# Swapping side chains on a minibinder for a phosphopantetheinyl transferase

The target is a 4'-phosphopantetheinyl transferase superfamily protein from a Flavobacteriales bacterium, or possibly one domain of it. Its site spans helices, strands and loops, mixing lysines and arginines with hydrophobic, polar and acidic residues.

Target sequence: MGILKIIEENNCIISLWEINETLDVLMQLSANRKIPDFNNEKRKKEYLASRLLLKDIAPNTKITYNEYSAPKLENGEHISISHSKNLVAIIISKQKVGLDIEKISEKPSRLSSKFISDNTHQNLTKEKATLIWCVKEVIFKWNQKGNVDFKNDIKIKEFEIMGKGEISCNFKGEKIIVKYRKIDNQYLAYVCR

Starting 63-residue minibinder: MFENLSDEELDDAREMLIMDAKQSGSPILYEFGDRFYEDEFDELSKEEKVKLLEEIQEWLKNR

Predicted complex (target, then binder):
């Protein structure tokens, strides 16, 4: 069993898989499930691992997609899916959810002018920029719709990074709390209401 | 314009176009499919990356 961790919080279940298996092993675990015609082996593994996580938590439902390409479950529950490096994570709830996992890197810093308003955060390190990016992506996924200006529609209250915590946000006038924790050199963030 | 970018800069441009699509409500996954995802994009040659980014940029302008 490749499940790394299960987090149960309020009405949400979060499950993580650390992929160390070969594609052949993941295929066997998945009973040779059909995979979309991906060219990339990493994507094939992520596809299988996410479905193995779902089968463990909710074995009698399937993933479908809405008109905005956001995943949902056939049974009416909500799901959000994310992957980063060799980690795959899902969150499931009866309420709307969003989940994102991001490796700490320089890319969010390089792109920060696109999604962070000037001078809104102190000590904008690559680590902090990565977490802000992750938080905004969570809110986008939770919203499940288009027409989101990452810079202007998603405002994040100033915060100090900790090993885990909560970040207070405003999305188009609605207050949203995003929870996060650091896992190795990555952040896992989610909305669980 | 994309012709003069490094591989890293091409990936940054890809991410910026994704954010532009999210802002405009443009269904980029529906229009361009999986080719736009990072892992699939990384498999493309430089010429293919440039062509795809130009195609997406033009598509976004005409929305």
């Amino acid at each position: 069993m490749g499940i790394l961790k299960i987090i149960e919080e309020n009405n949400c279940i979060i499950s993580l898989w650390e992929i160390n298996e070969t594609l052949d092993v993941l295929m066997q675990l998945s009973a040779n499930r059909k995979i979309p015609d991906f060219n990339n082996e990493k994507r094939k593994k992520e596809y299988l691992a996410s479905r193995l996580l779902l089968k463990d938590i909710a074995p009698n439902t399937k993933i479908t997609y809405n008109e905005y390409s956001a995943p949902k479950l056939e049974n009416g529950e909500h799901i959000s899916i994310s992957h980063s490096k060799n980690l795959v994570a899902i969150i499931i709830s009866k309420q709307k959810v969003g989940l994102d996992i991001e490796k700490i890197s320089e890319k969010p810093s390089r792109l920060s002018s696109k999604f962070i308003s000037d001078n809104t955060h102190q000590n904008l390190t690559k680590e902090k920029a990565t977490l802000i990016w992750c938080v905004k992506e969570v809110i986008f996924k939770w919203n499940q719709k288009g027409n989101v200006d990452f810079k202007n529609d998603i405002k994040i209250k100033e915060f100090e990074i900790m090993g885990k915590g909560e970040i207070s946000c405003n999305f188009k006038g609605e207050k949203i709390i995003v929870k996060y924790r650091k896992i190795d050199n990555q952040y896992l963030a989610y909305v669980c209401r | 314009m994309f012709e003069n970018l490094s591989d890293e800069e091409l990936d940054d441009a890809r991410e910026m176009l994704i954010m532009d699509a999210k802002q405009s409500g443009s269904p980029i996954l529906y229009e361009f499919g999986d080719r736009f995802y990072e892992d699939e994009f990384d498999e493309l040659s430089k010429e293919e990356k440039v062509k795809l980014l130009e195609e997406i940029q033009e598509w976004l302008k005409n929305r």

All structures and effects on binding here come from computational prediction, not laboratory measurement. Each trial alters the parent sequence, meaning the best design so far. Swapped residues always belong to the binder.

## Lys22 to Leu

Lys22, in the first helix, forms a salt bridge with target Glu137 and lies against target Phe140 and Phe150. Does leucine here hold the target more firmly?

No, far less firmly in the prediction, which finds no reliable bound arrangement. Leucine could suit the aromatic rings, but it lacks the reach and charge that probably anchor lysine.

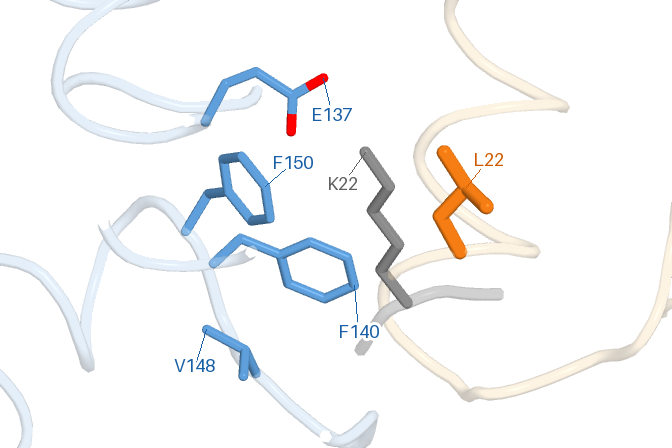
Lys22 to Leu beside target Glu137, Phe140 and Phe150, with the old side chain gray, the new one orange and target residues blue. In every panel, a dashed line is a polar contact in that particular model; the discussion ignores those that don't recur across predictions.

## Glu43 to Asn

Glu43, in the third helix, hydrogen-bonds to target Asn40. Does asparagine make the binder stick better?

No, predicted binding stays roughly where it was, and the parent sequence stands. The shorter side chain only grazes Asn40, suggesting that this hydrogen bond contributes little.

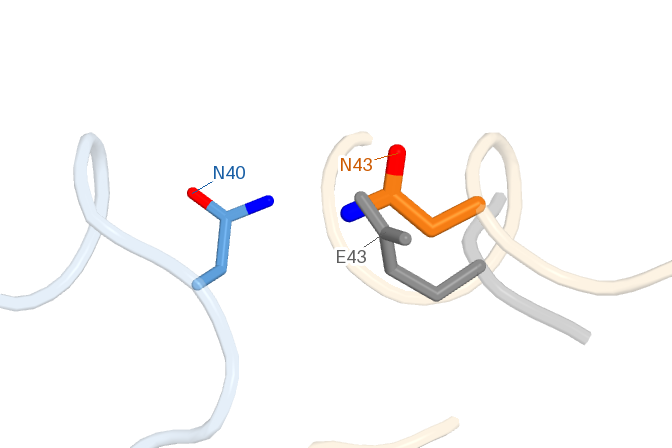
Glu43 to Asn beside target Asn40.

## Met19 to Asp, Gly25 to Asn, Asp34 to Tyr and Glu38 to Met

First-helix Met19 rests on target Lys114, Phe115 and Trp133, and loop residue Asp34 pairs with target Arg43. Gly25 and Glu38 hardly reach the target. How would affinity compare after all four swaps?

Predicted affinity is far lower, with no dependable placement of the binder. A charge against aromatic rings and the loss of an acid beside Arg43 are plausible causes, though neither is isolated.

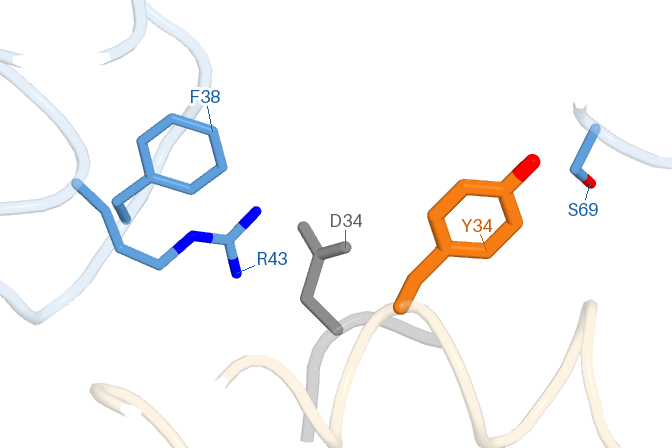
Asp34 to Tyr, laid onto the parent's pose, near target Phe38, Arg43 and Ser69.

## Glu15 to Arg

First-helix Glu15 forms a salt bridge with target Lys107 and touches target Leu111 and Trp133. Does arginine leave the target more firmly bound?

No, the computed hold is far weaker. Arginine lies along Lys107 and Leu111 but loses the salt bridge and the Trp133 contact. Reversing the charge probably turns attraction into repulsion.

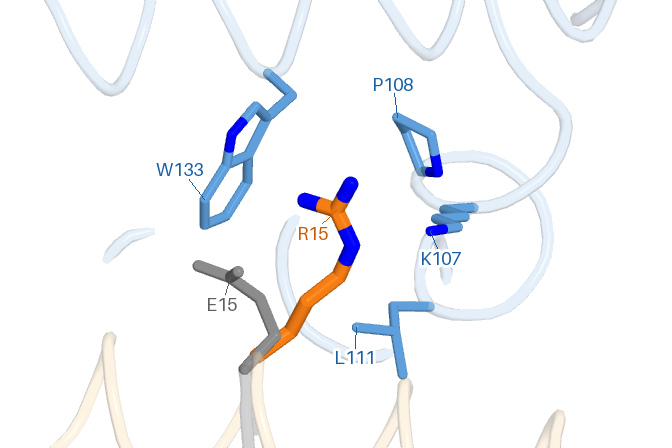
Glu15 to Arg among target Lys107, Leu111 and Trp133.

## Gln23 to Lys

Gln23, late in the first helix, sits against target loop residues Val148 and Asp149. Does lysine help the binder stick?

Yes, predicted binding improves, and the swap enters the parent sequence. Lys23 forms a salt bridge with Asp149, and its backbone hydrogen-bonds to that of Val148. Giving the acid a charged partner likely secures this end of the helix.

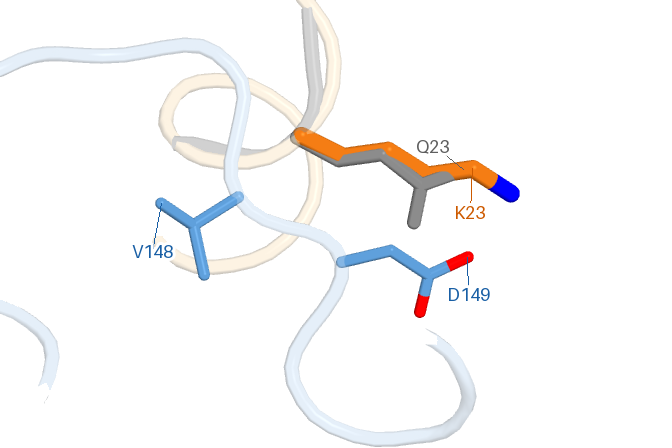
Gln23 to Lys beside target Val148 and Asp149.

## Asp12 to Asn, Asp34 to Glu, Glu38 to Ile and Glu40 to Tyr

Asp12 and Asp34 pair with target Arg110 and Arg43, respectively. In the third helix, Glu38 skims target Lys107, while Glu40 hydrogen-bonds to the target backbone at Asn39 and Asn40. What would these swaps do to affinity?

It is predicted to fall steeply. The binder shifts, and although Tyr40 hydrogen-bonds to target Glu46, both arginine pairings disappear and Ile38 finds no lasting partner. The lost salt bridges may be responsible, but the swaps cannot be separated.

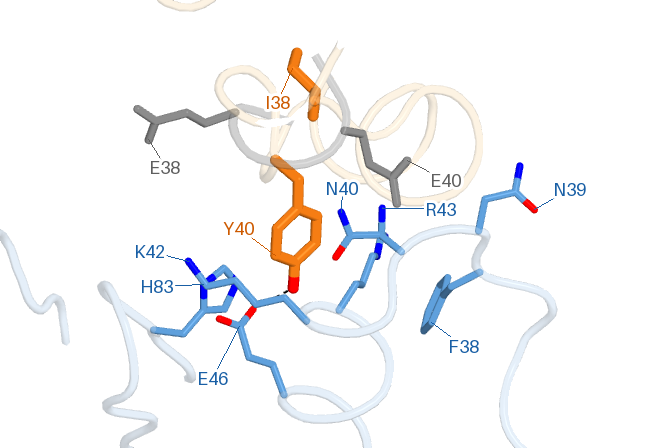
Glu40 to Tyr and Glu38 to Ile near target Asn40, Lys42, Arg43 and Glu46.

## Asp11 to Trp

First-helix Asp11 makes a salt bridge with target Lys107. Is the target held more firmly with tryptophan here?

No, less firmly, as modelled. The ring leans on Lys107, but the salt bridge is gone, and binder Glu15 also loses its own bridge to that lysine. Bulk seems a poor substitute for negative charge here.

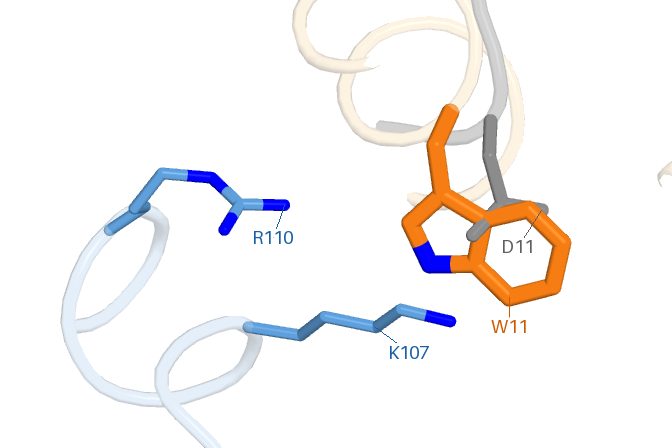
Asp11 to Trp beside target Lys107 and Arg110.

## Asp39 to His

Third-helix Asp39 pairs with target Lys42 but sits near the like charge of target Glu46. Does histidine improve binding?

No, computed binding is about the same, so the swap is not kept. His39 touches target Asn40 and Lys42 and hydrogen-bonds to Glu46. Relief from repulsion may offset the lost salt bridge.

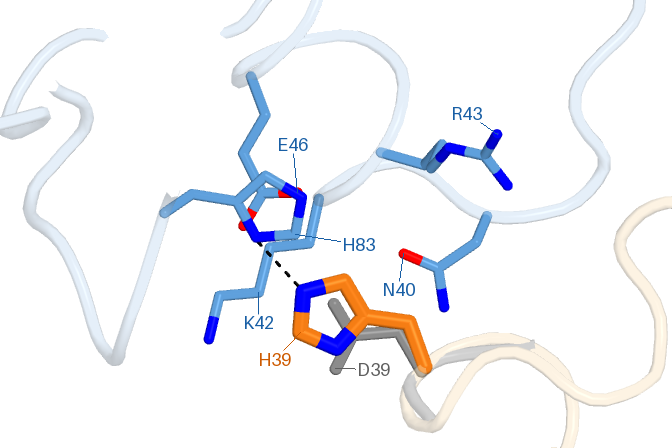
Asp39 to His near target Asn40, Lys42 and Glu46.

## Tyr37 to Glu

Loop residue Tyr37 rests against target Arg43. Imagine a binder differing only by glutamate here: how would its affinity compare?

Predicted affinity is higher, and Glu37 is carried forward. It only brushes target Arg43 and His83, while binder Glu40 gains contact with target Phe38. These contacts do not clearly explain the gain, though longer-range attraction to the basic site may contribute.

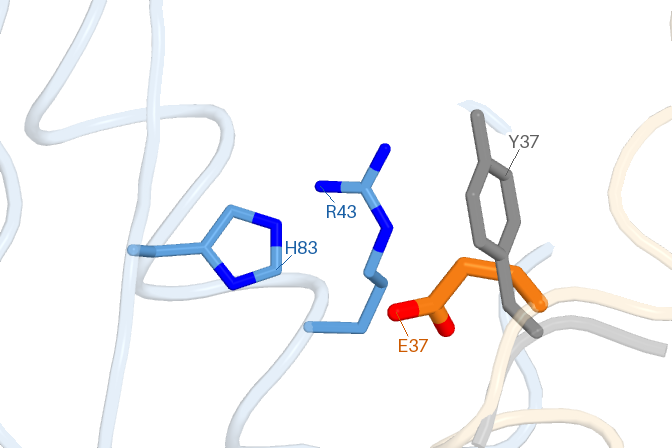
Tyr37 to Glu near target Arg43 and His83.

## Glu15 to Tyr, Met19 to Gln, Gly25 to Val and Leu29 to Ala

Glu15 pairs with target Lys107, and Met19 covers target Lys114 and Trp133. The Gly25 backbone hydrogen-bonds to target Asn147, and second-helix Leu29 meets target Ser69. Do these swaps tighten the hold?

No, it is predicted to be far weaker, and no trustworthy bound structure emerges. Losing both charge and hydrophobic contact from the first helix could explain this, but no single swap can be blamed.

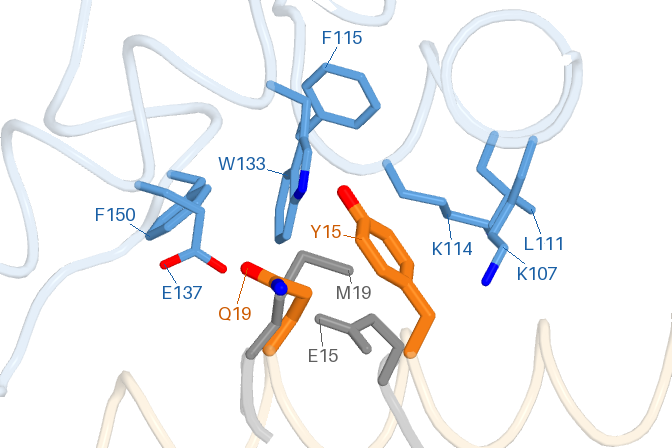
Glu15 to Tyr and Met19 to Gln near target Lys107, Leu111, Lys114 and Trp133.

## Asp12 to Asn, Glu15 to Ser, Leu29 to Met and Glu43 to Gly

Asp12 and Glu15 pair with target Arg110 and Lys107, while Leu29 and Glu43 contact target Ser69 and Asn40. Does the binder stick better with all four replaced?

No, modelled binding is much worse. Asn12 and Ser15 make hydrogen bonds in place of the salt bridges, Met29 scarcely reaches Ser69, and Gly43 has no stable contact. Neutral polar groups may be unable to replace the first-helix acids, although the other swaps could matter too.

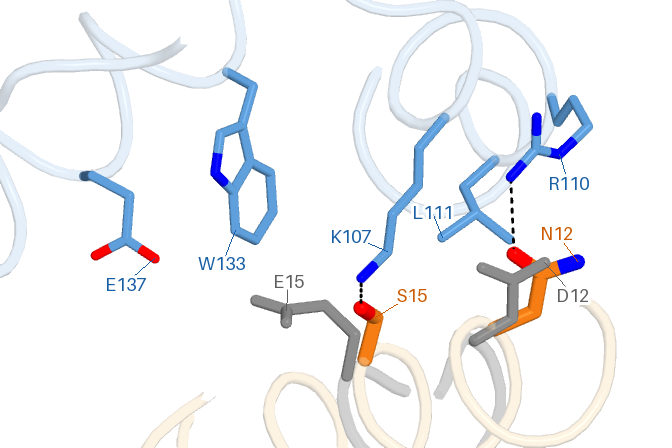
Glu15 to Ser and Asp12 to Asn near target Lys107, Arg110 and Leu111.

## Glu8 to Arg, Glu15 to Ala, Glu40 to Ala and Glu43 to Arg

Glu8 and Glu15 form salt bridges with target Arg110 and Lys107, while Glu40 and Glu43 engage the target loop around Asn40. How would affinity compare after these swaps?

Expected affinity is far lower. Arg8 faces the like charge of Arg110, and the other new side chains make little or no contact. Together, the swaps probably leave the binder poorly matched to this positive surface.

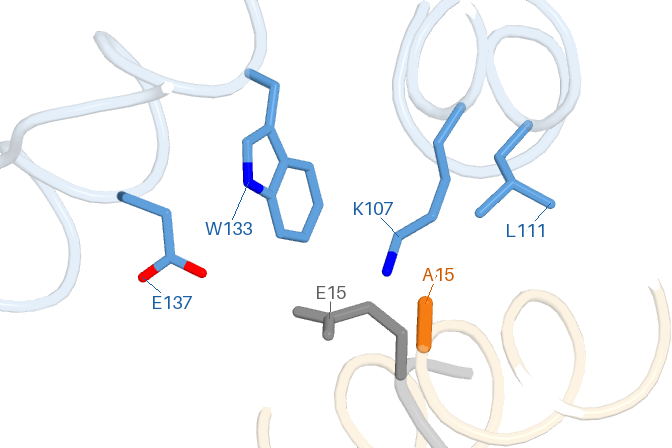
Glu15 to Ala among target Lys107, Leu111, Trp133 and Glu137.

## Glu8 to Ile, Tyr30 to Lys, Asp39 to Ser and Glu40 to Val

Glu8 and Asp39 pair with target Arg110 and Lys42. Second-helix Tyr30 grazes target Ser69, and Glu40 bonds to the target backbone at Asn39 and Asn40. Do these swaps leave the target more firmly bound?

Yes, more firmly in the prediction, and all four join the parent sequence. Ile8 still lies against Arg110, and Lys30 remains peripheral. Ser39 hydrogen-bonds to Asn40, Val40 nestles against target Asn39 and Arg43, and binder Asp34 gains hydrogen bonds to Asn39. A closer fit to this loop may outweigh the lost salt bridges, but the credit belongs to the set.

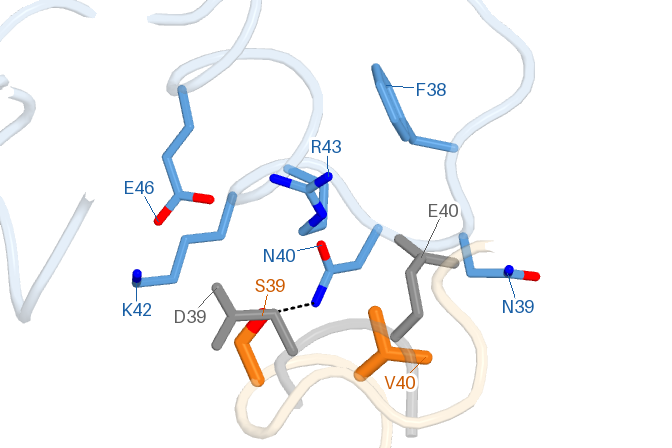
Asp39 to Ser and Glu40 to Val near target Asn39, Asn40, Lys42 and Arg43.

## Asp11 to Glu

Asp11 still pairs with target Lys107. Does the longer glutamate make the binder stick better?

No, predicted binding is roughly unchanged, so aspartate stays. Glu11 keeps the salt bridge and rests along the lysine. Taken with the tryptophan trial, this suggests that charge matters more here than exact length.

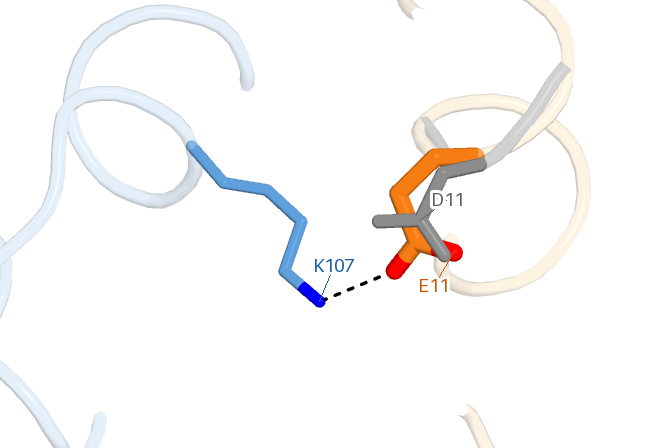
Asp11 to Glu beside target Lys107.

## Asp12 to Ala

First-helix Asp12 forms a salt bridge with target Arg110 and touches target Leu111. With alanine as the only difference, how would affinity compare?

Computed affinity is far lower. Ala12 keeps the Leu111 contact but cannot pair with Arg110, and binder Asp34 loses its bridge to target Arg43. The acid likely helps position the whole binder, consistent with the losses in both trials containing Asn12.

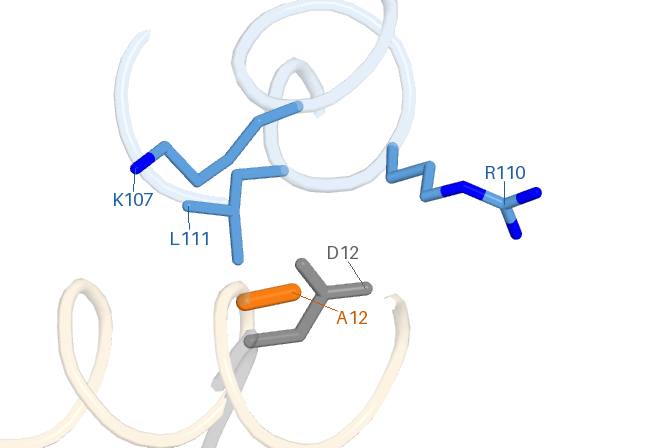
Asp12 to Ala near target Lys107, Arg110 and Leu111.

## The resulting design

The best design combines Glu8 to Ile, Gln23 to Lys, Tyr30 to Lys, Tyr37 to Glu, Asp39 to Ser and Glu40 to Val. It is predicted to bind far better than the starting design, with a confidently modelled interface.

Final sequence: MFENLSDIELDDAREMLIMDAKKSGSPILKEFGDRFEESVFDELSKEEKVKLLEEIQEWLKNR

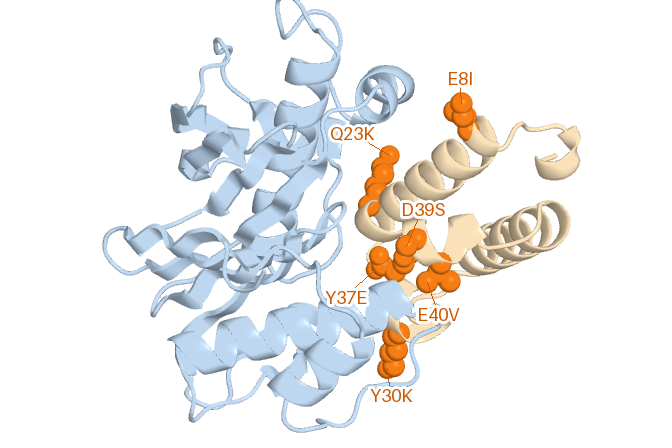
The final complex, with the target pale blue, the binder pale orange and side chains that differ from the start as orange spheres.

## What does this target want from a binder?

The predictions favor an acidic stretch on the binder's first helix, with Asp12 facing target Arg110, and Glu15 and either acid at position 11 facing target Lys107. Farther along, they favor positive charge, with Lys22 and Lys23 meeting target Glu137 and Asp149. Between these, hydrophobic Met19 covers target Trp133, though it is never tested alone.

Near target Asn39, Asn40 and Arg43, the predictions allow more variety. They favor glutamate at binder position 37 and, as part of a group of swaps, a small polar residue at 39 and a compact hydrophobic one at 40. Position 43 tolerates asparagine.

The changes to avoid, according to the predictions, are removing the acids at binder positions 11 and 12, reversing the charge at 15, and trading Lys22 for a hydrophobic residue such as leucine.